# Substitutions in a minibinder against a bacterial Ysc84 actin-binding domain-containing protein

The starting design was a 63-residue, three-helix minibinder, modelled against a helix and a sheet of a bacterial Ysc84 actin-binding domain-containing protein. All structures and binding effects here were computed, not measured.

Target sequence: MYTTPISGRGRLIRFAMTLLAFLAVGAAHADSAREIDAHADAALSEFRRTVKGADEYLAAAKGVLVIPEVKKVGLVVGGQWGDGALRIGGKTVDYYRLAAASVGFQAGVQQANYLFIFLTEAALNDFRTGKGWDAGIDAGVTLIDESVGASVDTLKAKSSVVAFIFGKEGLMGGYSLKGQKLTKFKPE

Starting binder sequence: DDEEEIRLLRVMAGLYVEKNYPFFEAVEFVYKQLLVHGYSKEDAERWAKIFADAYIDKFQEKQ

Modelled complex:
Amino acid sequence: MYTTPISGRGRLIRFAMTLLAFLAVGAAHADSAREIDAHADAALSEFRRTVKGADEYLAAAKGVLVIPEVKKVGLVVGGQWGDGALRIGGKTVDYYRLAAASVGFQAGVQQANYLFIFLTEAALNDFRTGKGWDAGIDAGVTLIDESVGASVDTLKAKSSVVAFIFGKEGLMGGYSLKGQKLTKFKPE
Amino acid sequence: DDEEEIRLLRVMAGLYVEKNYPFFEAVEFVYKQLLVHGYSKEDAERWAKIFADAYIDKFQEKQ
Repeated sequence: MYTTPISGRGRLIRFAMTLLAFLAVGAAHADSAREIDAHADAALSEFRRTVKGADEYLAAAKGVLVIPEVKKVGLVVGGQWGDGALRIGGKTVDYYRLAAASVGFQAGVQQANYLFIFLTEAALNDFRTGKGWDAGIDAGVTLIDESVGASVDTLKAKSSVVAFIFGKEGLMGGYSLKGQKLTKFKPE
Repeated sequence: DDEEEIRLLRVMAGLYVEKNYPFFEAVEFVYKQLLVHGYSKEDAERWAKIFADAYIDKFQEKQ
């Protein structure tokens, strides 16, 4: 005769009670609109300073989505998370959250700034009407790296949205837009 | 099969979203507690990912 060590339902109930207890004792601070805008300002300043051609890209933009300090976390299960601002004419018009869940090998925590330049009104309007890219970043977004070149006119002919992932030393490699979602929200 | 665990994790994800519990802390806690409660490493990984995906989905639904 074989007995299971603990019934599956009993274990599940205790696990559920643990999750409820943890929820009841913990609450965390979320960034306010002011905090998101301040971090977005810092990230835009860094973009202009460290990314070649930044001023030309910004001048061509119909809108700029900047997501400062996107956190990438995981050993086994992790993801990416960051809050950003969509700017039109230098003014924040809406806030968006970048999020992804992932599994895979990665130790510790990494941060990078994400910036999306909408080169056409049509792409900007589609993004806003859809309240972001909640099923995943649009496949037509071109991620810029050092090998792509800096010509804004060439990119406008081929792309409606371009993306940059950068830090204090400029563009960063080893990132992908796959699996990432952007969702419009209202910060506190 | 895993249907009850998945349903529970989706409900919990919604509750954590409503409370504004930080995403990474929630996912890490779920993963660790799955191990503490005796689930295999493979199940804990898979179900913590389901929770993380559900958290994002529930956040999107709330908006």

The binder's first two helices held a hydrophobic stretch of the target helix, from Leu12 to Leu23. Its second and third helices covered the target's strands and loops around Val77, Trp81 and Phe185. Each design was made from, and compared with, the best design so far. Substitutions always refer to the binder.

## Phe24 to Leu, Ala48 to Ile, Gln60 to Lys

For predicted binding, these substitutions were strongly detrimental. Binder Leu24 lost target Val73, while binder Ile48 still touched target Val77. Binder Lys60 exchanged hydrogen bonds with target Asp134 and Thr183 for a salt bridge to Asp134, possibly a poor trade.

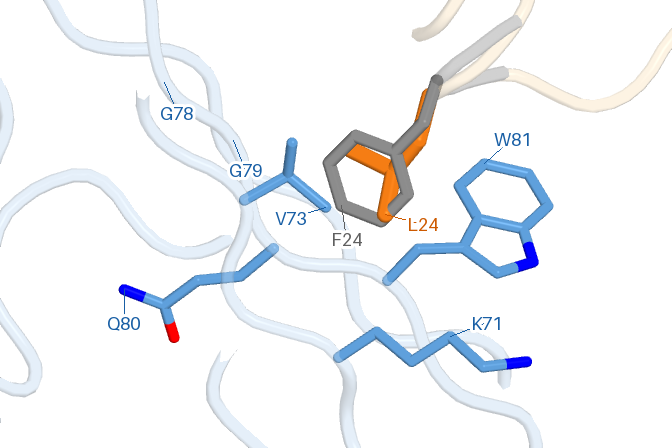
Phe24 to Leu, with the old side chain gray, the new one orange, and target residues including Val73 and Trp81 blue. In every panel, a dashed line is a polar contact in that particular model; a bond that most other predictions lack is treated as absent in the text.

## Leu8 to Phe, His37 to Glu, Gln60 to Phe

The computed effect on binding: very unfavorable. No reliable pose emerged to explain it. The original leucine and histidine had both lain against target Phe15, and phenylalanine cannot reproduce glutamine's side-chain hydrogen bonds.

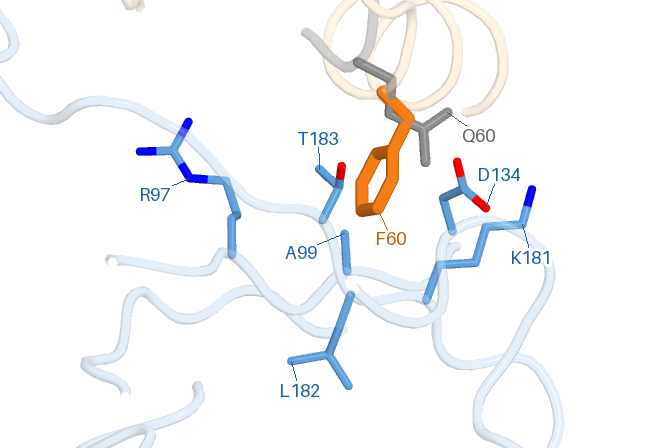
Gln60 to Phe, near target Asp134, Lys181 and Thr183.

## Tyr16 to Leu, Tyr39 to Trp, Ala52 to Ile

This form was predicted to grip the target far less tightly. Binder Leu16 lost tyrosine's packing against target Leu19 and its hydrogen bond to that residue's backbone. Added packing by binder Trp39 and Ile52 apparently did not compensate.

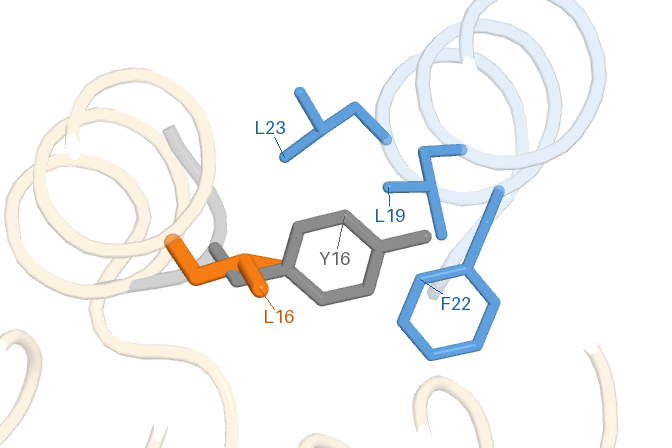
Tyr16 to Leu, beside target Leu19, Phe22 and Leu23.

## Leu8 to Met, Lys19 to Leu, Gln63 to Tyr

As far as modelled binding went, this set was very harmful. The binder could not be placed with confidence, leaving the cause unclear. Leucine cannot supply the hydrogen bond that binder Lys19 had donated to the backbone of target Leu23.

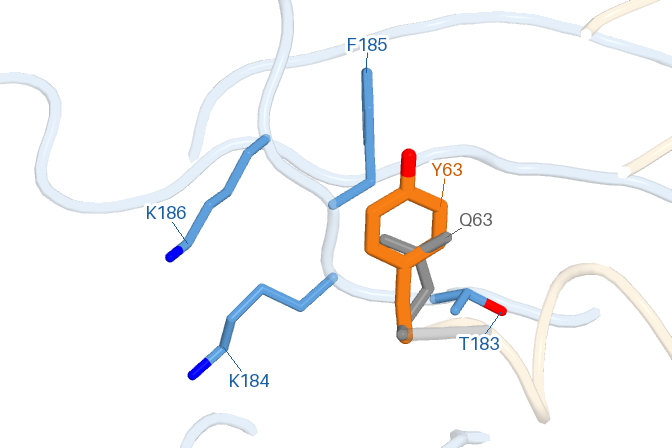
Gln63 to Tyr, near target Thr183 and Phe185.

## Met12 to Phe, Phe23 to Ala, Gln60 to Trp

The predicted effect: strongly unfavorable. Binder Phe12 kept methionine's partners. Binder Ala23 offered target Trp81 less surface, and binder Trp60 lost the hydrogen bonds to target Asp134 and Thr183; either change may have hurt.

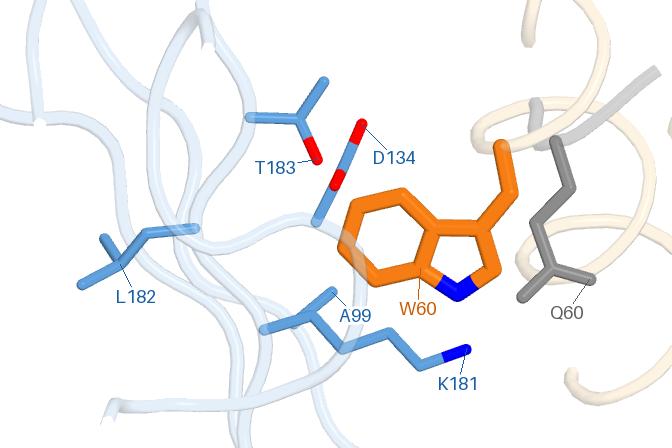
Gln60 to Trp, near target Asp134 and Thr183, with the old binder laid onto the new pose.

## Leu15 to Ser, Tyr21 to Phe, Tyr39 to Asn

This design was expected to hold the target much more loosely. It yielded no trustworthy pose, though serine and asparagine would offer less packing surface near target Leu23 and Arg11, respectively.

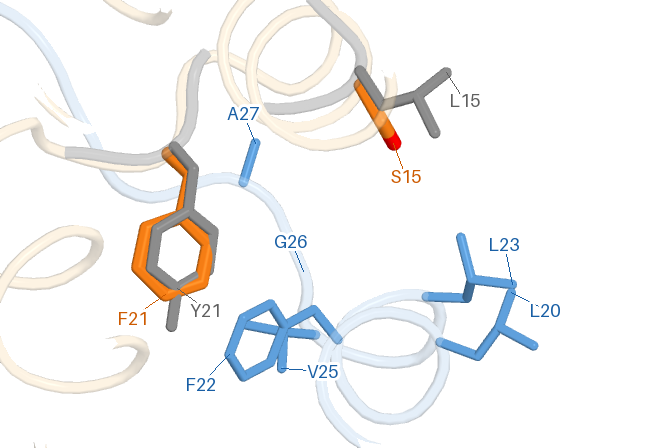
Tyr21 to Phe and Leu15 to Ser, near target Phe22, Leu23 and Gly26.

## Glu5 to Met, Tyr21 to Val, Phe59 to Trp

For computed binding, these substitutions were beneficial, and all were carried forward. Binder Met5 reached target Phe15 as well as Leu12, plausibly suiting that nonpolar patch better than glutamate. Binder Trp59 kept target Arg97, Thr183 and Phe185 against a larger ring system, while binder Val21 only grazed the target helix. No substitution could be credited alone.

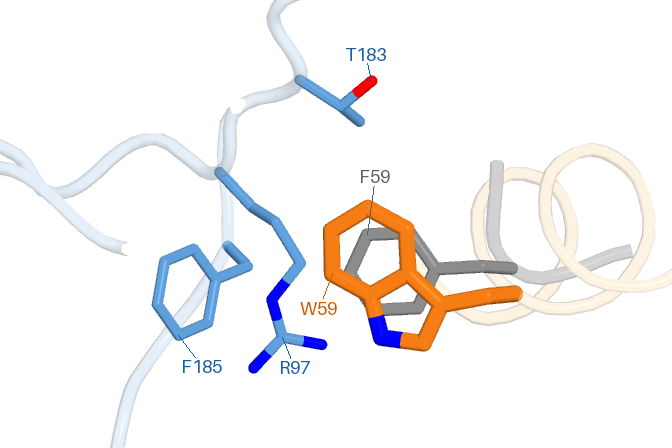
Phe59 to Trp, beside target Arg97, Thr183 and Phe185.

## Met5 to Leu, Phe29 to Glu, His37 to Asn

The modelled outcome: very unfavorable. Binder Glu29 lost target Thr18 and Leu19 and put a probably costly charge beside target Phe22. Binder Asn37 lost the hydrogen bond to Thr18, while binder Leu5 kept methionine's contacts.

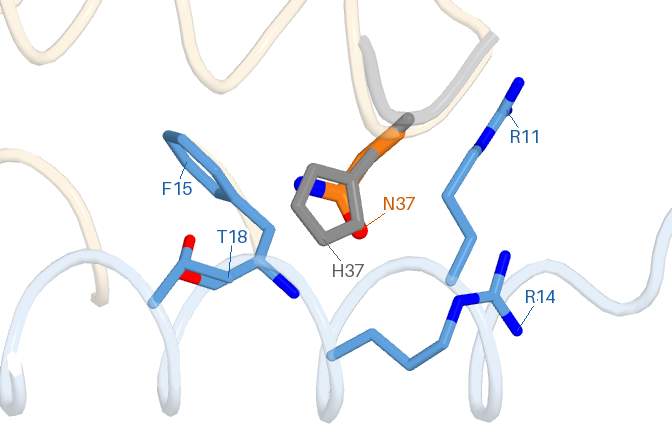
His37 to Asn, near target Arg14, Phe15 and Thr18.

## Glu4 to Asp, Leu15 to His, Phe29 to His

This form was predicted to grip less tightly. The binder's shorter Asp4 lost the salt bridge to target Arg9. Binder His29 hydrogen-bonded to the backbone of target Thr18 but left target Leu19, suggesting that a nonpolar ring fitted better.

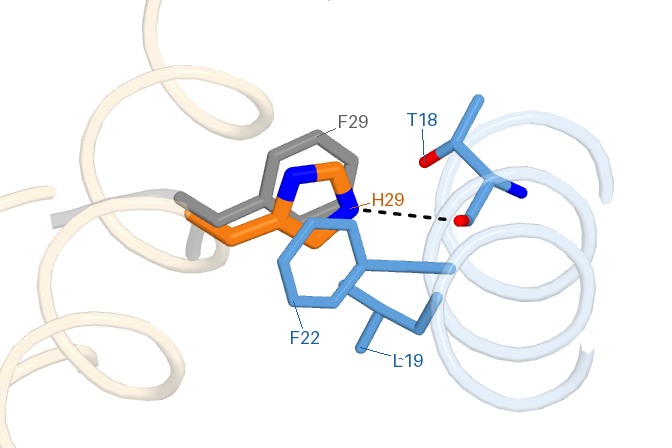
Phe29 to His, beside target Thr18, Leu19 and Phe22.

## Phe24 to Asn, His37 to Asp, Glu45 to Phe

In terms of expected binding, this set was highly detrimental. Small, polar binder Asn24 retained only target Val73, and binder Asp37 only target Phe15. Those losses probably outweighed binder Phe45 reaching target Val77.

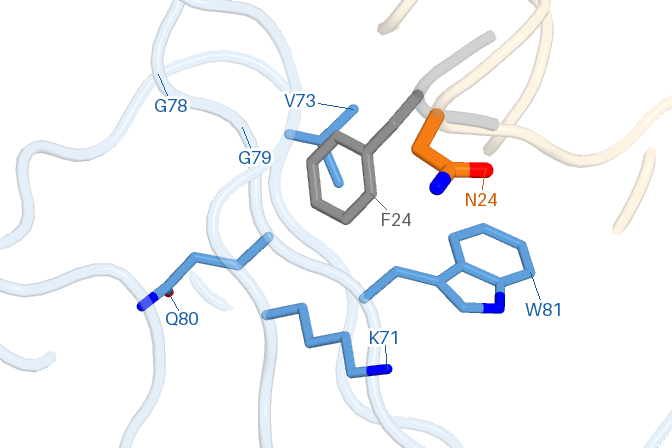
Phe24 to Asn, near target Lys71, Val73 and Trp81.

## Leu34 to Lys, Gly38 to Leu, Gln63 to Thr

The computed verdict: strongly unfavorable. Without a dependable pose, the reason stayed uncertain. Lysine would bring charge toward target Phe15, and replacing glycine might distort the loop whose backbone had bonded to target Arg11.

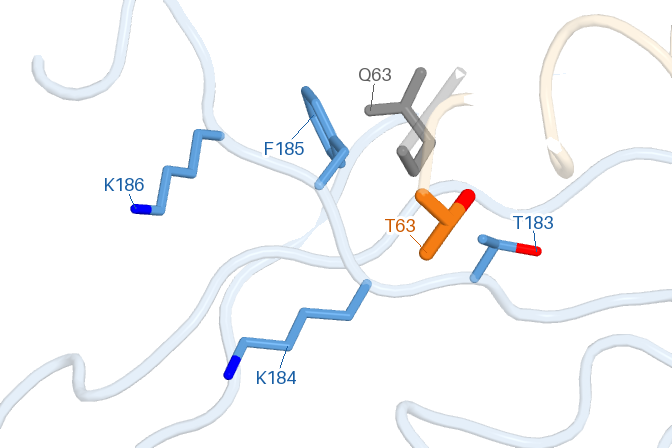
Gln63 to Thr, near target Thr183 and Phe185, with the variant laid onto the earlier pose.

## Phe24 to Leu, Phe29 to Thr, Ile56 to Lys

This design was predicted to bind far more weakly. Its placement was unresolved, but it removed aromatic rings from both target surfaces and introduced charge where isoleucine had covered target Ala99 and Ala100.

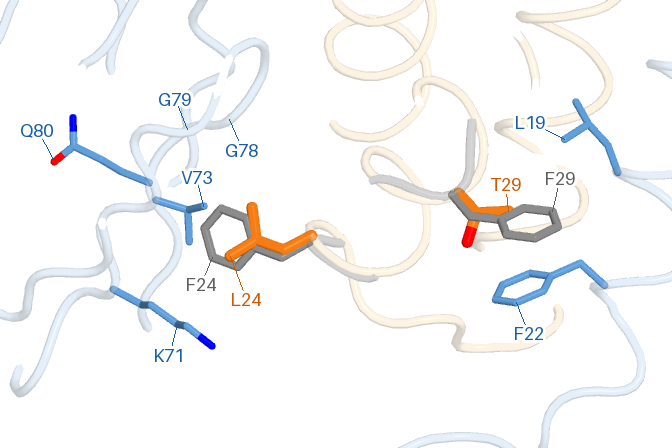
Phe24 to Leu and Phe29 to Thr, laid onto the earlier pose near target Val73, Leu19 and Phe22.

## Phe23 to His, Tyr31 to Glu, Glu45 to Ala

For modelled binding, these changes were very damaging. Binder His23 only brushed target Trp81, and binder Ala45 lost target Val76. A hydrogen bond from binder Glu31 to the backbone of target Val77 seemingly could not replace that packing.

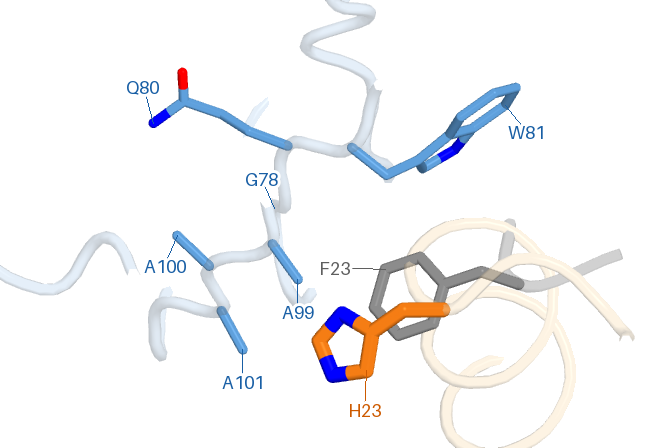
Phe23 to His, near target Gln80, Trp81 and Ala100.

## Glu4 to Arg, Tyr39 to Glu, Trp59 to Phe

The expected effect on binding: highly unfavorable. Charge reversal at binder position 4 removed the salt bridge to target Arg9. Binder Glu39 met target Ile6 as its loop lost target Arg11, while binder Phe59 kept tryptophan's partners.

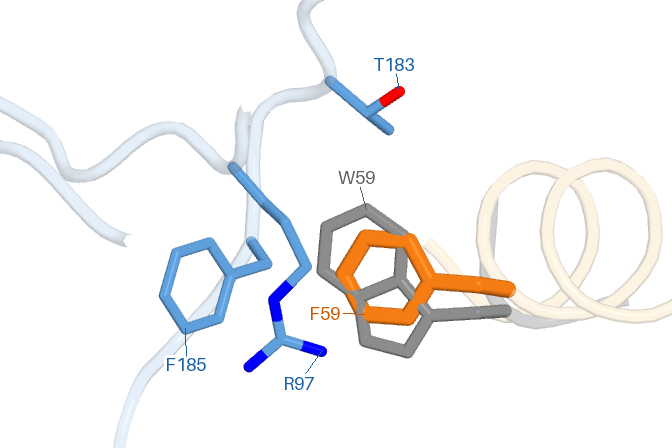
Trp59 to Phe, beside target Arg97, Thr183 and Phe185.

## Met12 to Phe, Val21 to Asn, Glu25 to Met

This form was predicted to grip more tightly and became the best design so far. Binder Phe12 added target Ala16, and binder Met25 lay against target Phe22, where glutamate had made no lasting contact. Binder Asn21 scarcely touched the target, but neighboring Asn20 gained a backbone hydrogen bond with target Ala28. Broader hydrophobic coverage may have helped, although Phe12 had also appeared in a much poorer design.

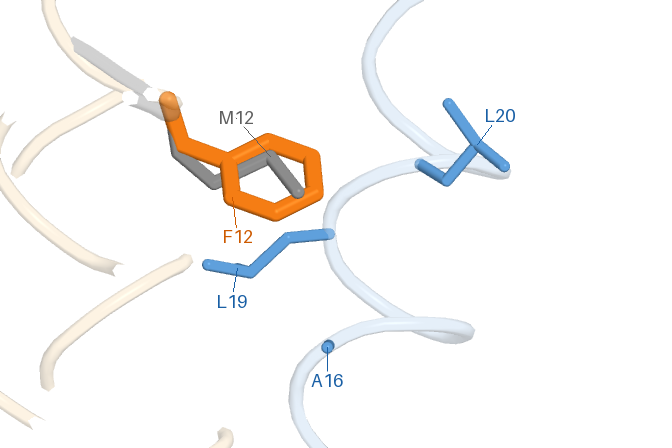
Met12 to Phe, beside target Ala16, Leu19 and Leu20.

## Tyr31 to Phe, Leu34 to Gln, Trp59 to Leu

As for predicted binding, this set was strongly detrimental. Binder Leu59 left target Arg97, Thr183 and Phe185 for Trp81, suggesting that this patch preferred an aromatic ring. Binder Gln34 put a polar group against target Phe15, while binder Phe31 kept target Val76.

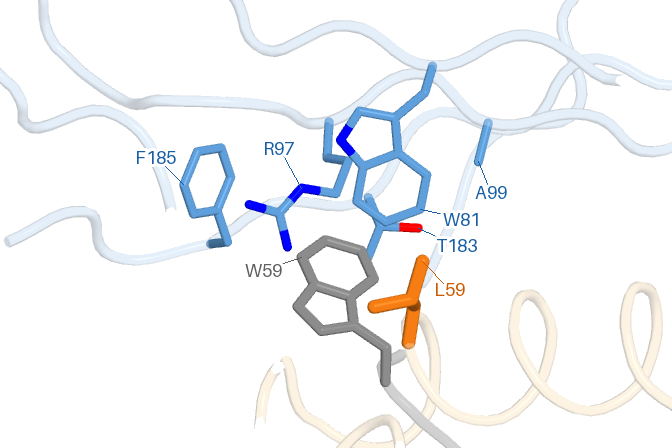
Trp59 to Leu, near target Trp81, Arg97 and Phe185.

## Phe12 to Leu, Phe23 to Tyr, Ile56 to Val

The computed result: very unfavorable. The binder's smaller Leu12 and Val56 lost target Ala16 and Ala100, respectively, perhaps lacking the reach to cover alanines. Binder Tyr23 added target Val73, but the binder's third helix shed further contacts.

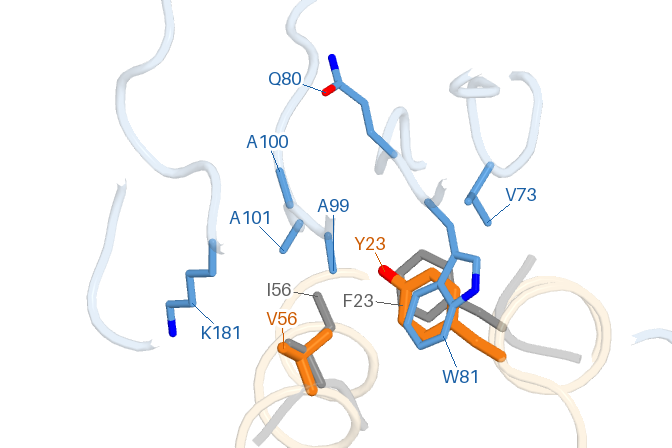
Phe23 to Tyr and Ile56 to Val, near target Val73, Trp81, Ala99 and Ala100.

## The final design and the target's preferences

The best design overall carried Glu5 to Met, Met12 to Phe, Tyr21 to Asn, Glu25 to Met and Phe59 to Trp. It was predicted to bind far better than the start, with a confidently modelled interface.

Final binder sequence: DDEEMIRLLRVFAGLYVEKNNPFFMAVEFVYKQLLVHGYSKEDAERWAKIFADAYIDKWQEKQ

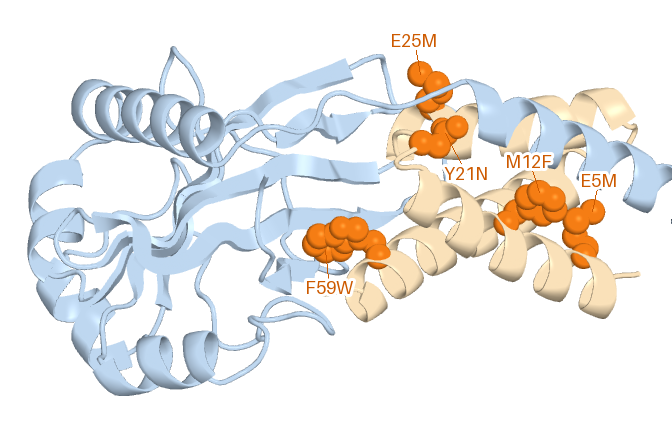
The final complex, with the target pale blue, the binder pale orange and side chains that differ from the start as orange spheres.

Because substitutions came in groups, preferences at single positions are inferences. Against the target helix, the predictions favor broad nonpolar coverage from binder Met5, Phe12, Met25, Phe29 and Leu34, flanked by Tyr16 and His37. Against the sheet, they favor aromatic rings at binder positions 23, 24 and 59, a hydrophobic side chain with isoleucine's reach at 56, and hydrogen-bonding glutamine at 60. They argue against shrinking those rings, putting polar or charged groups at binder positions 24, 29 or 34, and trading hydrogen bonds for bulk.